Substitutions in a minibinder against a Flavobacteriales immunity-domain protein

The target was an Immunity MXAN-0049 domain-containing protein from Flavobacteriales, possibly represented here by a single domain. Its binding site consisted mostly of strands and loops, with charged side chains set among nonpolar ones.

Target sequence: MSKFFFLERDYSDGDIMITFEYHQSLELLQEGKESKLKTIPYIGMNDSDYITSGMNVFSQKFKDFIESMNIKNVNFIPITISQENHQRKDFYLLKFTQNEDCIDYEKSDIVIIQGLIRKIKKLKIKDDLNNFFFQIKGLKLRIAVNEKMKQGIESKNFHGIKFVEIE

The starting design was a helical minibinder of 63 residues: DYLAEKKKEAQDFIEKKARFVFKRRGVENIDEKVEKLKEKMKGMDLDELESVMQDRFDKLLKQ

Modelled complex:
């Protein structure tokens, strides 16, 4: 039986927080112009390898690890994070090339209204899924990993990442 | 409910950001402004809260 986990930010007080300038990001993302995204000056003194702010932003260290695994379904797009006196270019927006149709709706307990998932009382991933690092179709921004991938990520001592068991 | 948990987490995170920004800007009555913000967020679903986190944060604070 395969176990899957949400990959989530483990935020601690003082960790870096970012936000993008008002109403720019949706258009830029739709046009593939992520390099033109601008943040307001970031908050926080402590670095993290994973920054969530309505997008999945990862450190260079995490990008290098993922690329070392020859994973084919992701793109890391460089972004610039602003500070008052300097800019950081060591973070990347993670985009999956496609979302994984991985939800076992027959075994899950999910409420769908107007084509959108509104409640998840029980989420089951399909038993025959062979993917180990993917974004869940129907749950925007939700990254899942299998147990082997979770262990691989844990072995690298990334900061700011936690796992929550699905099911 | 997973989405309800994530909604609460998003609301808490936006509140934390707001308190930091209000303090940095020297805003008086931070607690009052934060309570007003929390009322606005009660009507938002997770997608709306994540949009706030992404690029609607300044708009929400100006109220």
């Amino acid at each position: 039986m395969s176990k899957f986990f949400f990959l989530e930010r483990d935020y601690s007080d003082g960790d870096i927080m970012i936000t993008f300038e008002y109403h720019q990001s949706l258009e830029l993302l739709q046009e593939g112009k992520e390099s033109k995204l601008k943040t307001i000056p970031y908050i926080g003194m402590n670095d993290s390898d994973y920054i969530t702010s309505g997008m999945n932003v990862f450190s260079q260290k995490f990008k290098d690890f993922i690329e070392s695994m020859n994973i084919k379904n992701v793109n890391f797009i460089p972004i610039t994070i602003s500070q008052e006196n300097h800019q950081r270019k060591d973070f990347y927006l993670l985009k999956f090339t496609q979302n994984e149709d991985c939800i076992d709706y027959e075994k899950s307990d999910i409420v769908i209204i107007q084509g959108l998932i509104r409640k998840i009382k029980k989420l089951k991933i399909k038993d025959d899924l062979n993917n180990f690092f993917f974004q869940i179709k129907g749950l925007k921004l939700r990254i899942a990993v299998n147990e082997k991938m979770k262990q691989g990520i844990e072995s690298k001592n990334f900061h700011g990442i936690k796992f929550v068991e699905i099911e | 409910d997973y989405l309800a948990e994530k909604k609460k987490e998003a609301q808490d995170f936006i509140e934390k950001k707001a308190r930091f920004v209000f303090k940095r800007r020297g805003v008086e009555n931070i607690d009052e402004k934060v309570e007003k913000l929390k009322e606005k967020m009660k009507g938002m679903d997770l997608d709306e809260l994540e949009s706030v986190m992404q690029d609607r944060f300044d708009k929400l604070l100006k109220q």

No binder was made or assayed, and all structures and outcomes were computed. Each step was compared with the parent sequence, meaning the best design up to that point.

The first substitution, F20Y, altered a residue in the binder's first helix that rested on target Ile43. The predicted effect on binding was negative. Tyrosine kept that contact and reached target Met17, but binder Gln54 lost its backbone hydrogen bonds to target Phe20 and Ser53. The added hydroxyl may have fitted this nonpolar patch poorly.

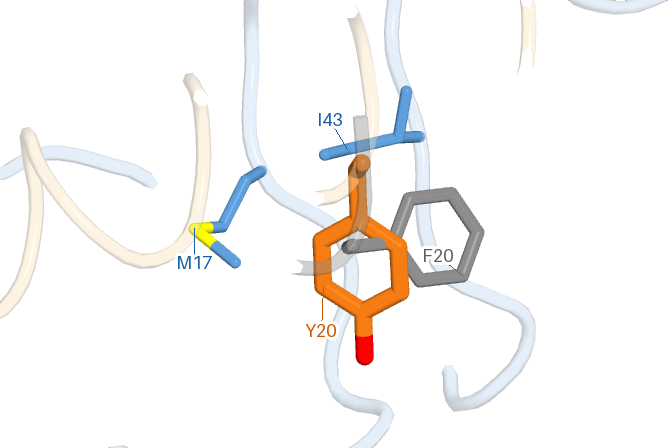
F20Y beside target Met17 and Ile43, with the old side chain in gray, the new one in orange and target residues in blue. Each close-up shows one of several predicted models, with close polar atoms joined by dashes; only those that persist from model to model count as bonds in the text.

D55P replaced a binder loop aspartate that lay against target Phe20, Tyr22 and Ser25 and hydrogen-bonded to the serine. Predicted affinity fell. Proline only grazed target Gln24, Ser25 and Leu26, and binder Gln54 again lost both backbone bonds. The rigid ring, lacking a polar group, probably distorted the loop.

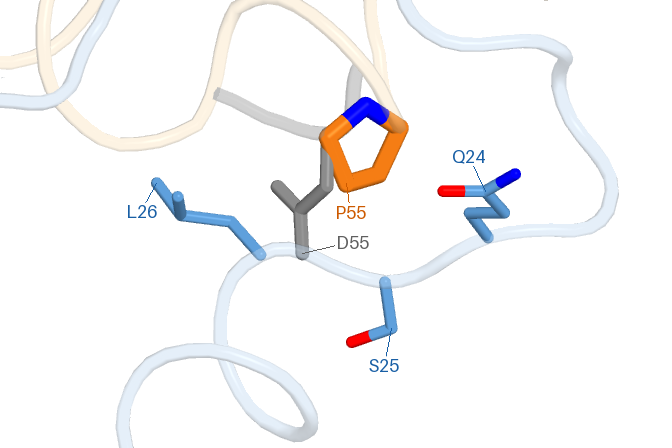
D55P with target Gln24, Ser25 and Leu26, the old binder superimposed on the new pose.

L3P changed a first-helix leucine that covered target Ile117 through Ile120. In the model, the interaction was greatly weakened. No reliable binding pose emerged, perhaps because proline offered less nonpolar surface and constrained the backbone beside Tyr2, which bonded to this target strand.

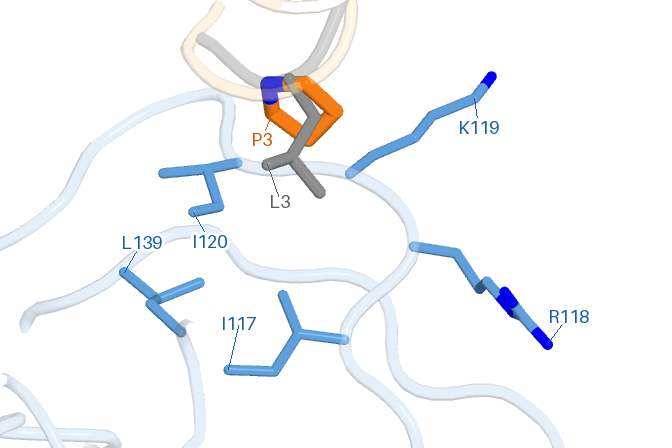
L3P overlaid on the parent's pose, with target Ile117, Arg118, Lys119, Ile120 and Leu139.

D1L altered the binder's N-terminal aspartate, which touched target Lys119 and hydrogen-bonded to the backbone of Ile120. The variant was predicted to associate far less readily than the parent sequence. Its placement was uncertain, but a hydrocarbon side chain plausibly suited this basic stretch less well than a carboxylate.

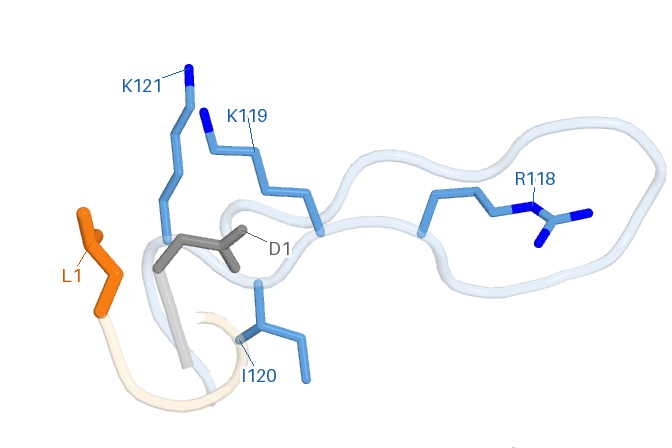
D1L near target Arg118, Lys119, Ile120 and Lys121.

Y2M replaced a binder tyrosine that packed against target Phe6, Ile120 and Arg142, hydrogen-bonded to the arginine and paired backbone to backbone with Ile120. The computed outlook for binding was strongly negative. The complex could not be modelled with confidence. Methionine, although hydrophobic, presumably could not stand in for a flat ring bearing a hydroxyl.

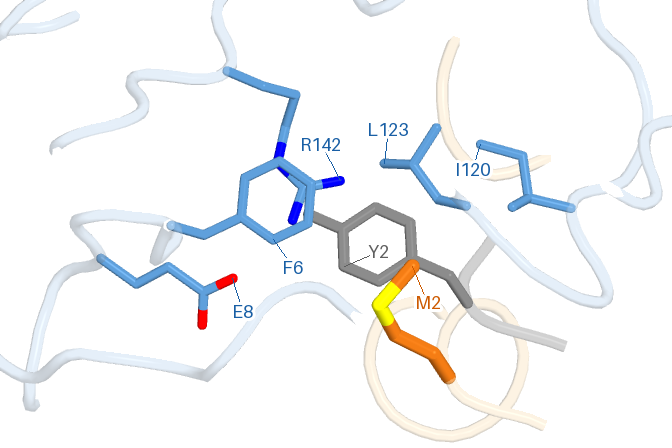
Y2M among target Phe6, Glu8, Ile120, Leu123 and Arg142.

E50K reversed the charge of a third-helix glutamate that lay on target Leu141 and formed a salt bridge with Arg142. Affinity was predicted to be much lower, and no dependable pose was found. Lysine would have faced a like charge, probably turning an attraction into a repulsion.

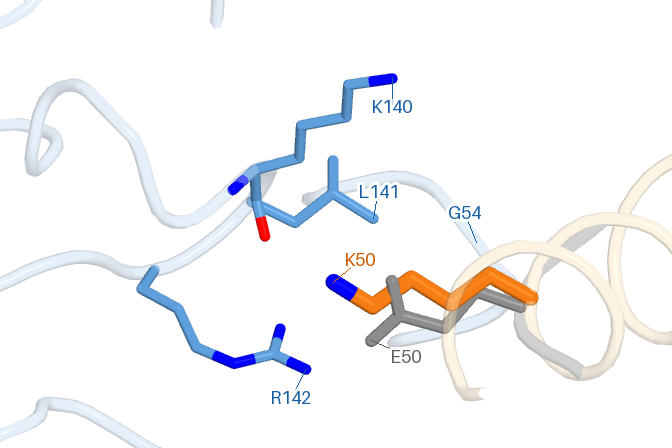
E50K overlaid on the parent's pose, with target Gly54, Lys140, Leu141 and Arg142.

Y2L returned to the binder tyrosine lodged among target Phe6, Ile120 and Arg142. The modelled interaction was severely weakened, and the binder's position was left unresolved. Together with methionine, leucine suggested that hydrophobicity alone was insufficient here, since neither offered an aromatic face or a hydroxyl to the arginine.

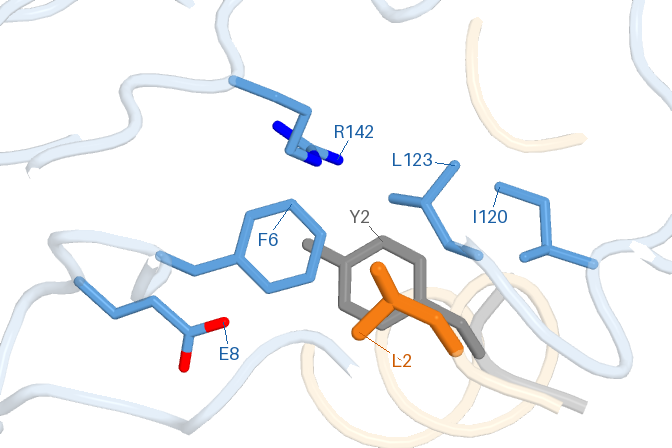
Y2L overlaid on the parent's pose, with target Phe6, Glu8, Ile120, Leu123 and Arg142.

F20V shortened the binder side chain resting on target Ile43. The variant was expected to associate about as readily as the parent sequence, which was retained. Valine still reached Ile43, while small contacts elsewhere were both gained and lost. This patch apparently needed no ring, accepting a smaller nonpolar group more easily than the longer, more polar tyrosine.

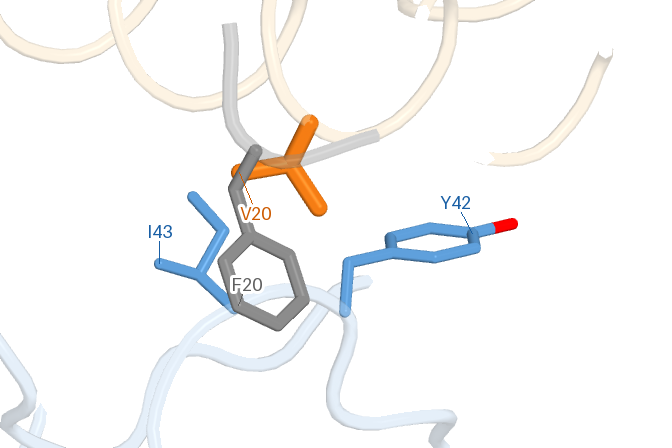
F20V beside target Tyr42 and Ile43.

D55N neutralized the binder loop aspartate that met target Phe20, Tyr22 and Ser25. The predicted effect on binding was positive, and the variant became the parent sequence. Asparagine kept both aromatic contacts and the hydrogen bond to Ser25, although binder Asp45 lost its salt bridge with target Arg118. A neutral amide may have been easier to bury beside the rings, while preserving the polarity and flexibility that proline lacked.

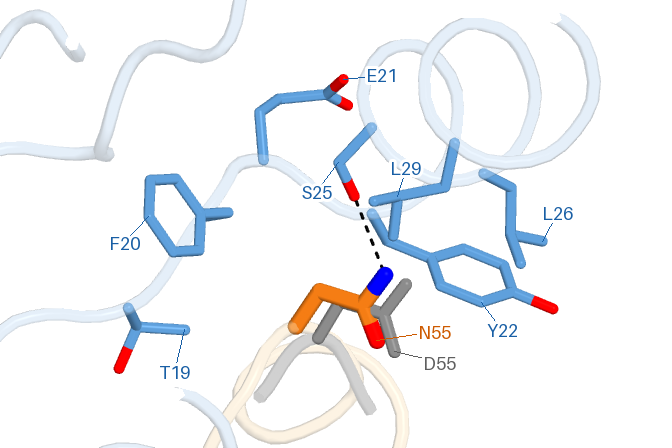
D55N with target Thr19, Phe20, Glu21, Tyr22, Ser25, Leu26 and Leu29.

Q54A trimmed a third-helix glutamine whose backbone bonded to target Phe20 and Ser53; it also packed on target Gly54 and Met55 and hydrogen-bonded to the glycine's backbone. Predicted affinity rose, and the substitution was carried forward. Alanine gave up only the bond to Gly54. The position seemed to work chiefly through its main chain, with a small, helix-favoring side chain fitting more comfortably.

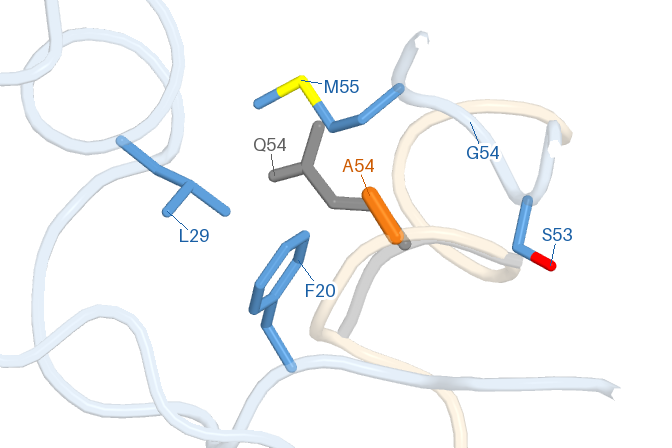
Q54A with target Phe20, Leu29, Ser53, Gly54 and Met55.

K17M replaced a first-helix lysine that lay on target Met17 and Ile43 and hydrogen-bonded to Thr19 and the backbone of Ile18. The computed interaction was strengthened, and this substitution also joined the parent sequence. Methionine lost both bonds but packed against target Met17, Thr19 and Ile43, while binder Phe20 gained contact with target Met17. An uncharged chain of similar length probably suited this largely nonpolar surface better.

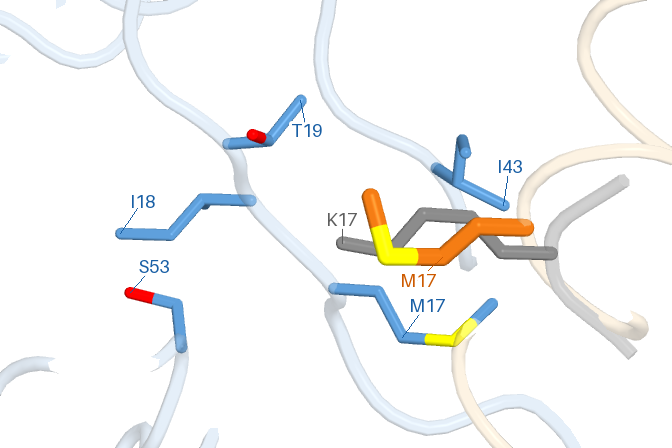
K17M with target Met17, Ile18, Thr19, Ile43 and Ser53.

M53D altered a third-helix methionine that rested on target Ser53 and hydrogen-bonded through its backbone to Thr19. The variant was predicted to associate much less readily than the parent sequence. Aspartate met target Tyr22 instead, and the distant binder Tyr2 lost hold of target Arg142. A short, charged side chain was probably hard to accommodate here, shifting the binder as a whole.

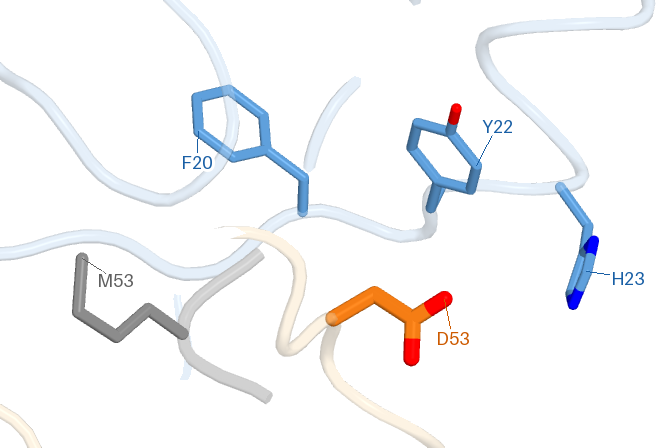
M53D with target Phe20, Tyr22 and His23, the old binder superimposed on the new pose.

D1E lengthened the binder's terminal acid, which touched target Lys119 and bonded to the Ile120 backbone. The computed outlook for binding was neutral, so the parent sequence stood. Glutamate kept both contacts and added packing on Ile120, while binder Tyr2 lost its packing on target Arg142. Set against leucine, this suggested that charge or polarity mattered more than exact length.

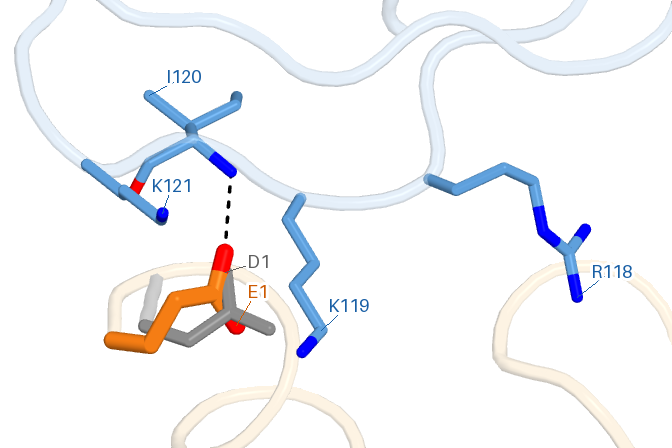
D1E near target Arg118, Lys119, Ile120 and Lys121.

Y2G removed the binder side chain that contacted target Phe6, Ile120 and Arg142. Predicted affinity dropped sharply, with no trustworthy pose. Glycine could in principle still pair with the Ile120 backbone, but it would have left the tyrosine's space empty and probably loosened the start of the helix.

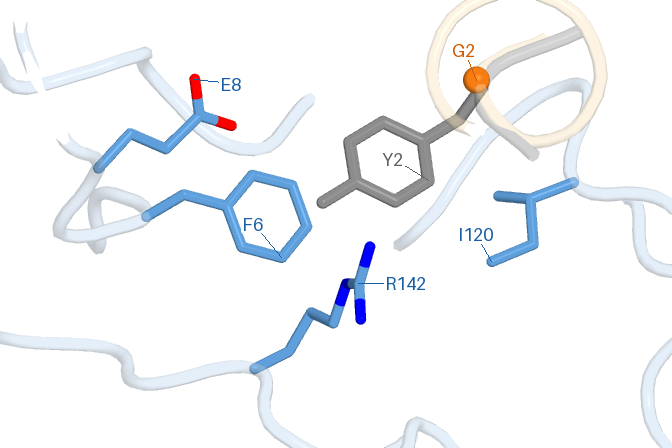
Y2G overlaid on the parent's pose, with target Phe6, Glu8, Ile120 and Arg142.

V21T introduced a hydroxyl at a first-helix valine that only brushed target Ile43. The modelled interaction was essentially preserved, and the substitution was not kept. Threonine made the same marginal contact, as might be expected of a similarly shaped residue at the edge of the interface.

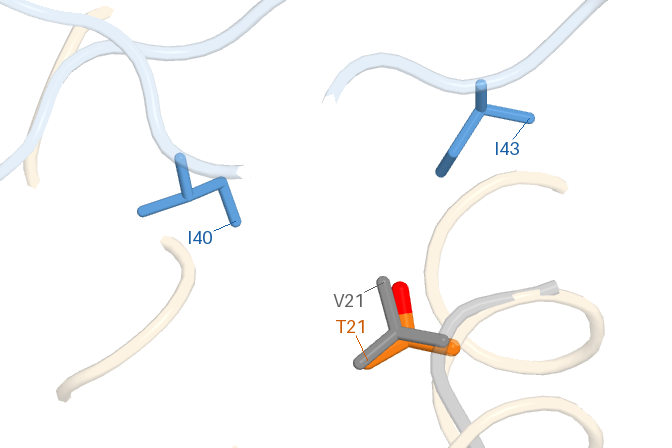
V21T near target Ile40 and Ile43.

Y2D placed an acid where the binder's tyrosine met target Phe6, Ile120 and Arg142. The variant was predicted to associate far less readily than the parent sequence. Aspartate scarcely reached Ile120 and formed no salt bridge with Arg142, while binder Asp1 lost its bond to the Ile120 backbone. Like the other replacements at this position, it lacked the ring and hydroxyl that seemed to secure the N-terminus.

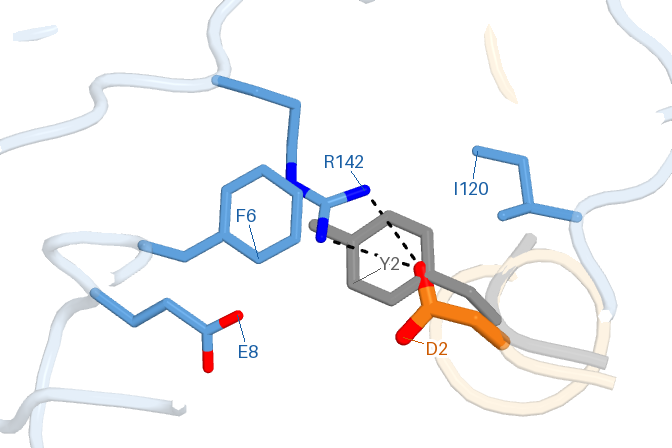
Y2D among target Phe6, Glu8, Ile120 and Arg142.

The best design overall was K17M/Q54A/D55N. It was predicted to bind far better than the starting design, with a confidently modelled interface.

Final sequence: DYLAEKKKEAQDFIEKMARFVFKRRGVENIDEKVEKLKEKMKGMDLDELESVMANRFDKLLKQ

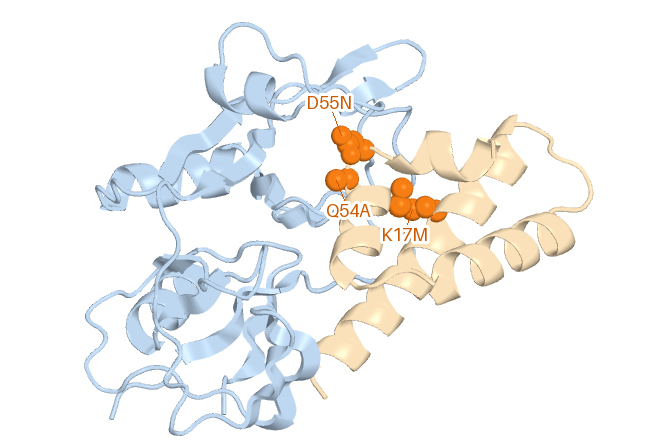
The final complex, with the target in pale blue, the binder in pale orange and side chains differing from the start as orange spheres.

Against the target's Ile117 to Ile120 strand and nearby Arg142, the predictions favored an acid at binder position 1, tyrosine at 2, leucine at 3 and a salt-bridging glutamate at 50. On the patch formed by target Met17 and Ile43, they favored nonpolar side chains: methionine at binder position 17 and phenylalanine or valine at 20, with valine and threonine interchangeable at the peripheral position 21. Near target Thr19, Phe20 and Ser53, they favored methionine at binder position 53, a small residue at 54 with its backbone bonds intact, and a neutral amide at 55.

The changes to avoid, on the same predictions, were loss of the binder's Tyr2, leucine at position 1, proline at 3 or 55, tyrosine at 20, positive charge at 50 and negative charge at 53. Overall, the models favored keeping the charged and aromatic contacts around target Arg142 while removing charge or excess bulk where the binder met the target's loops, even at the cost of a hydrogen bond.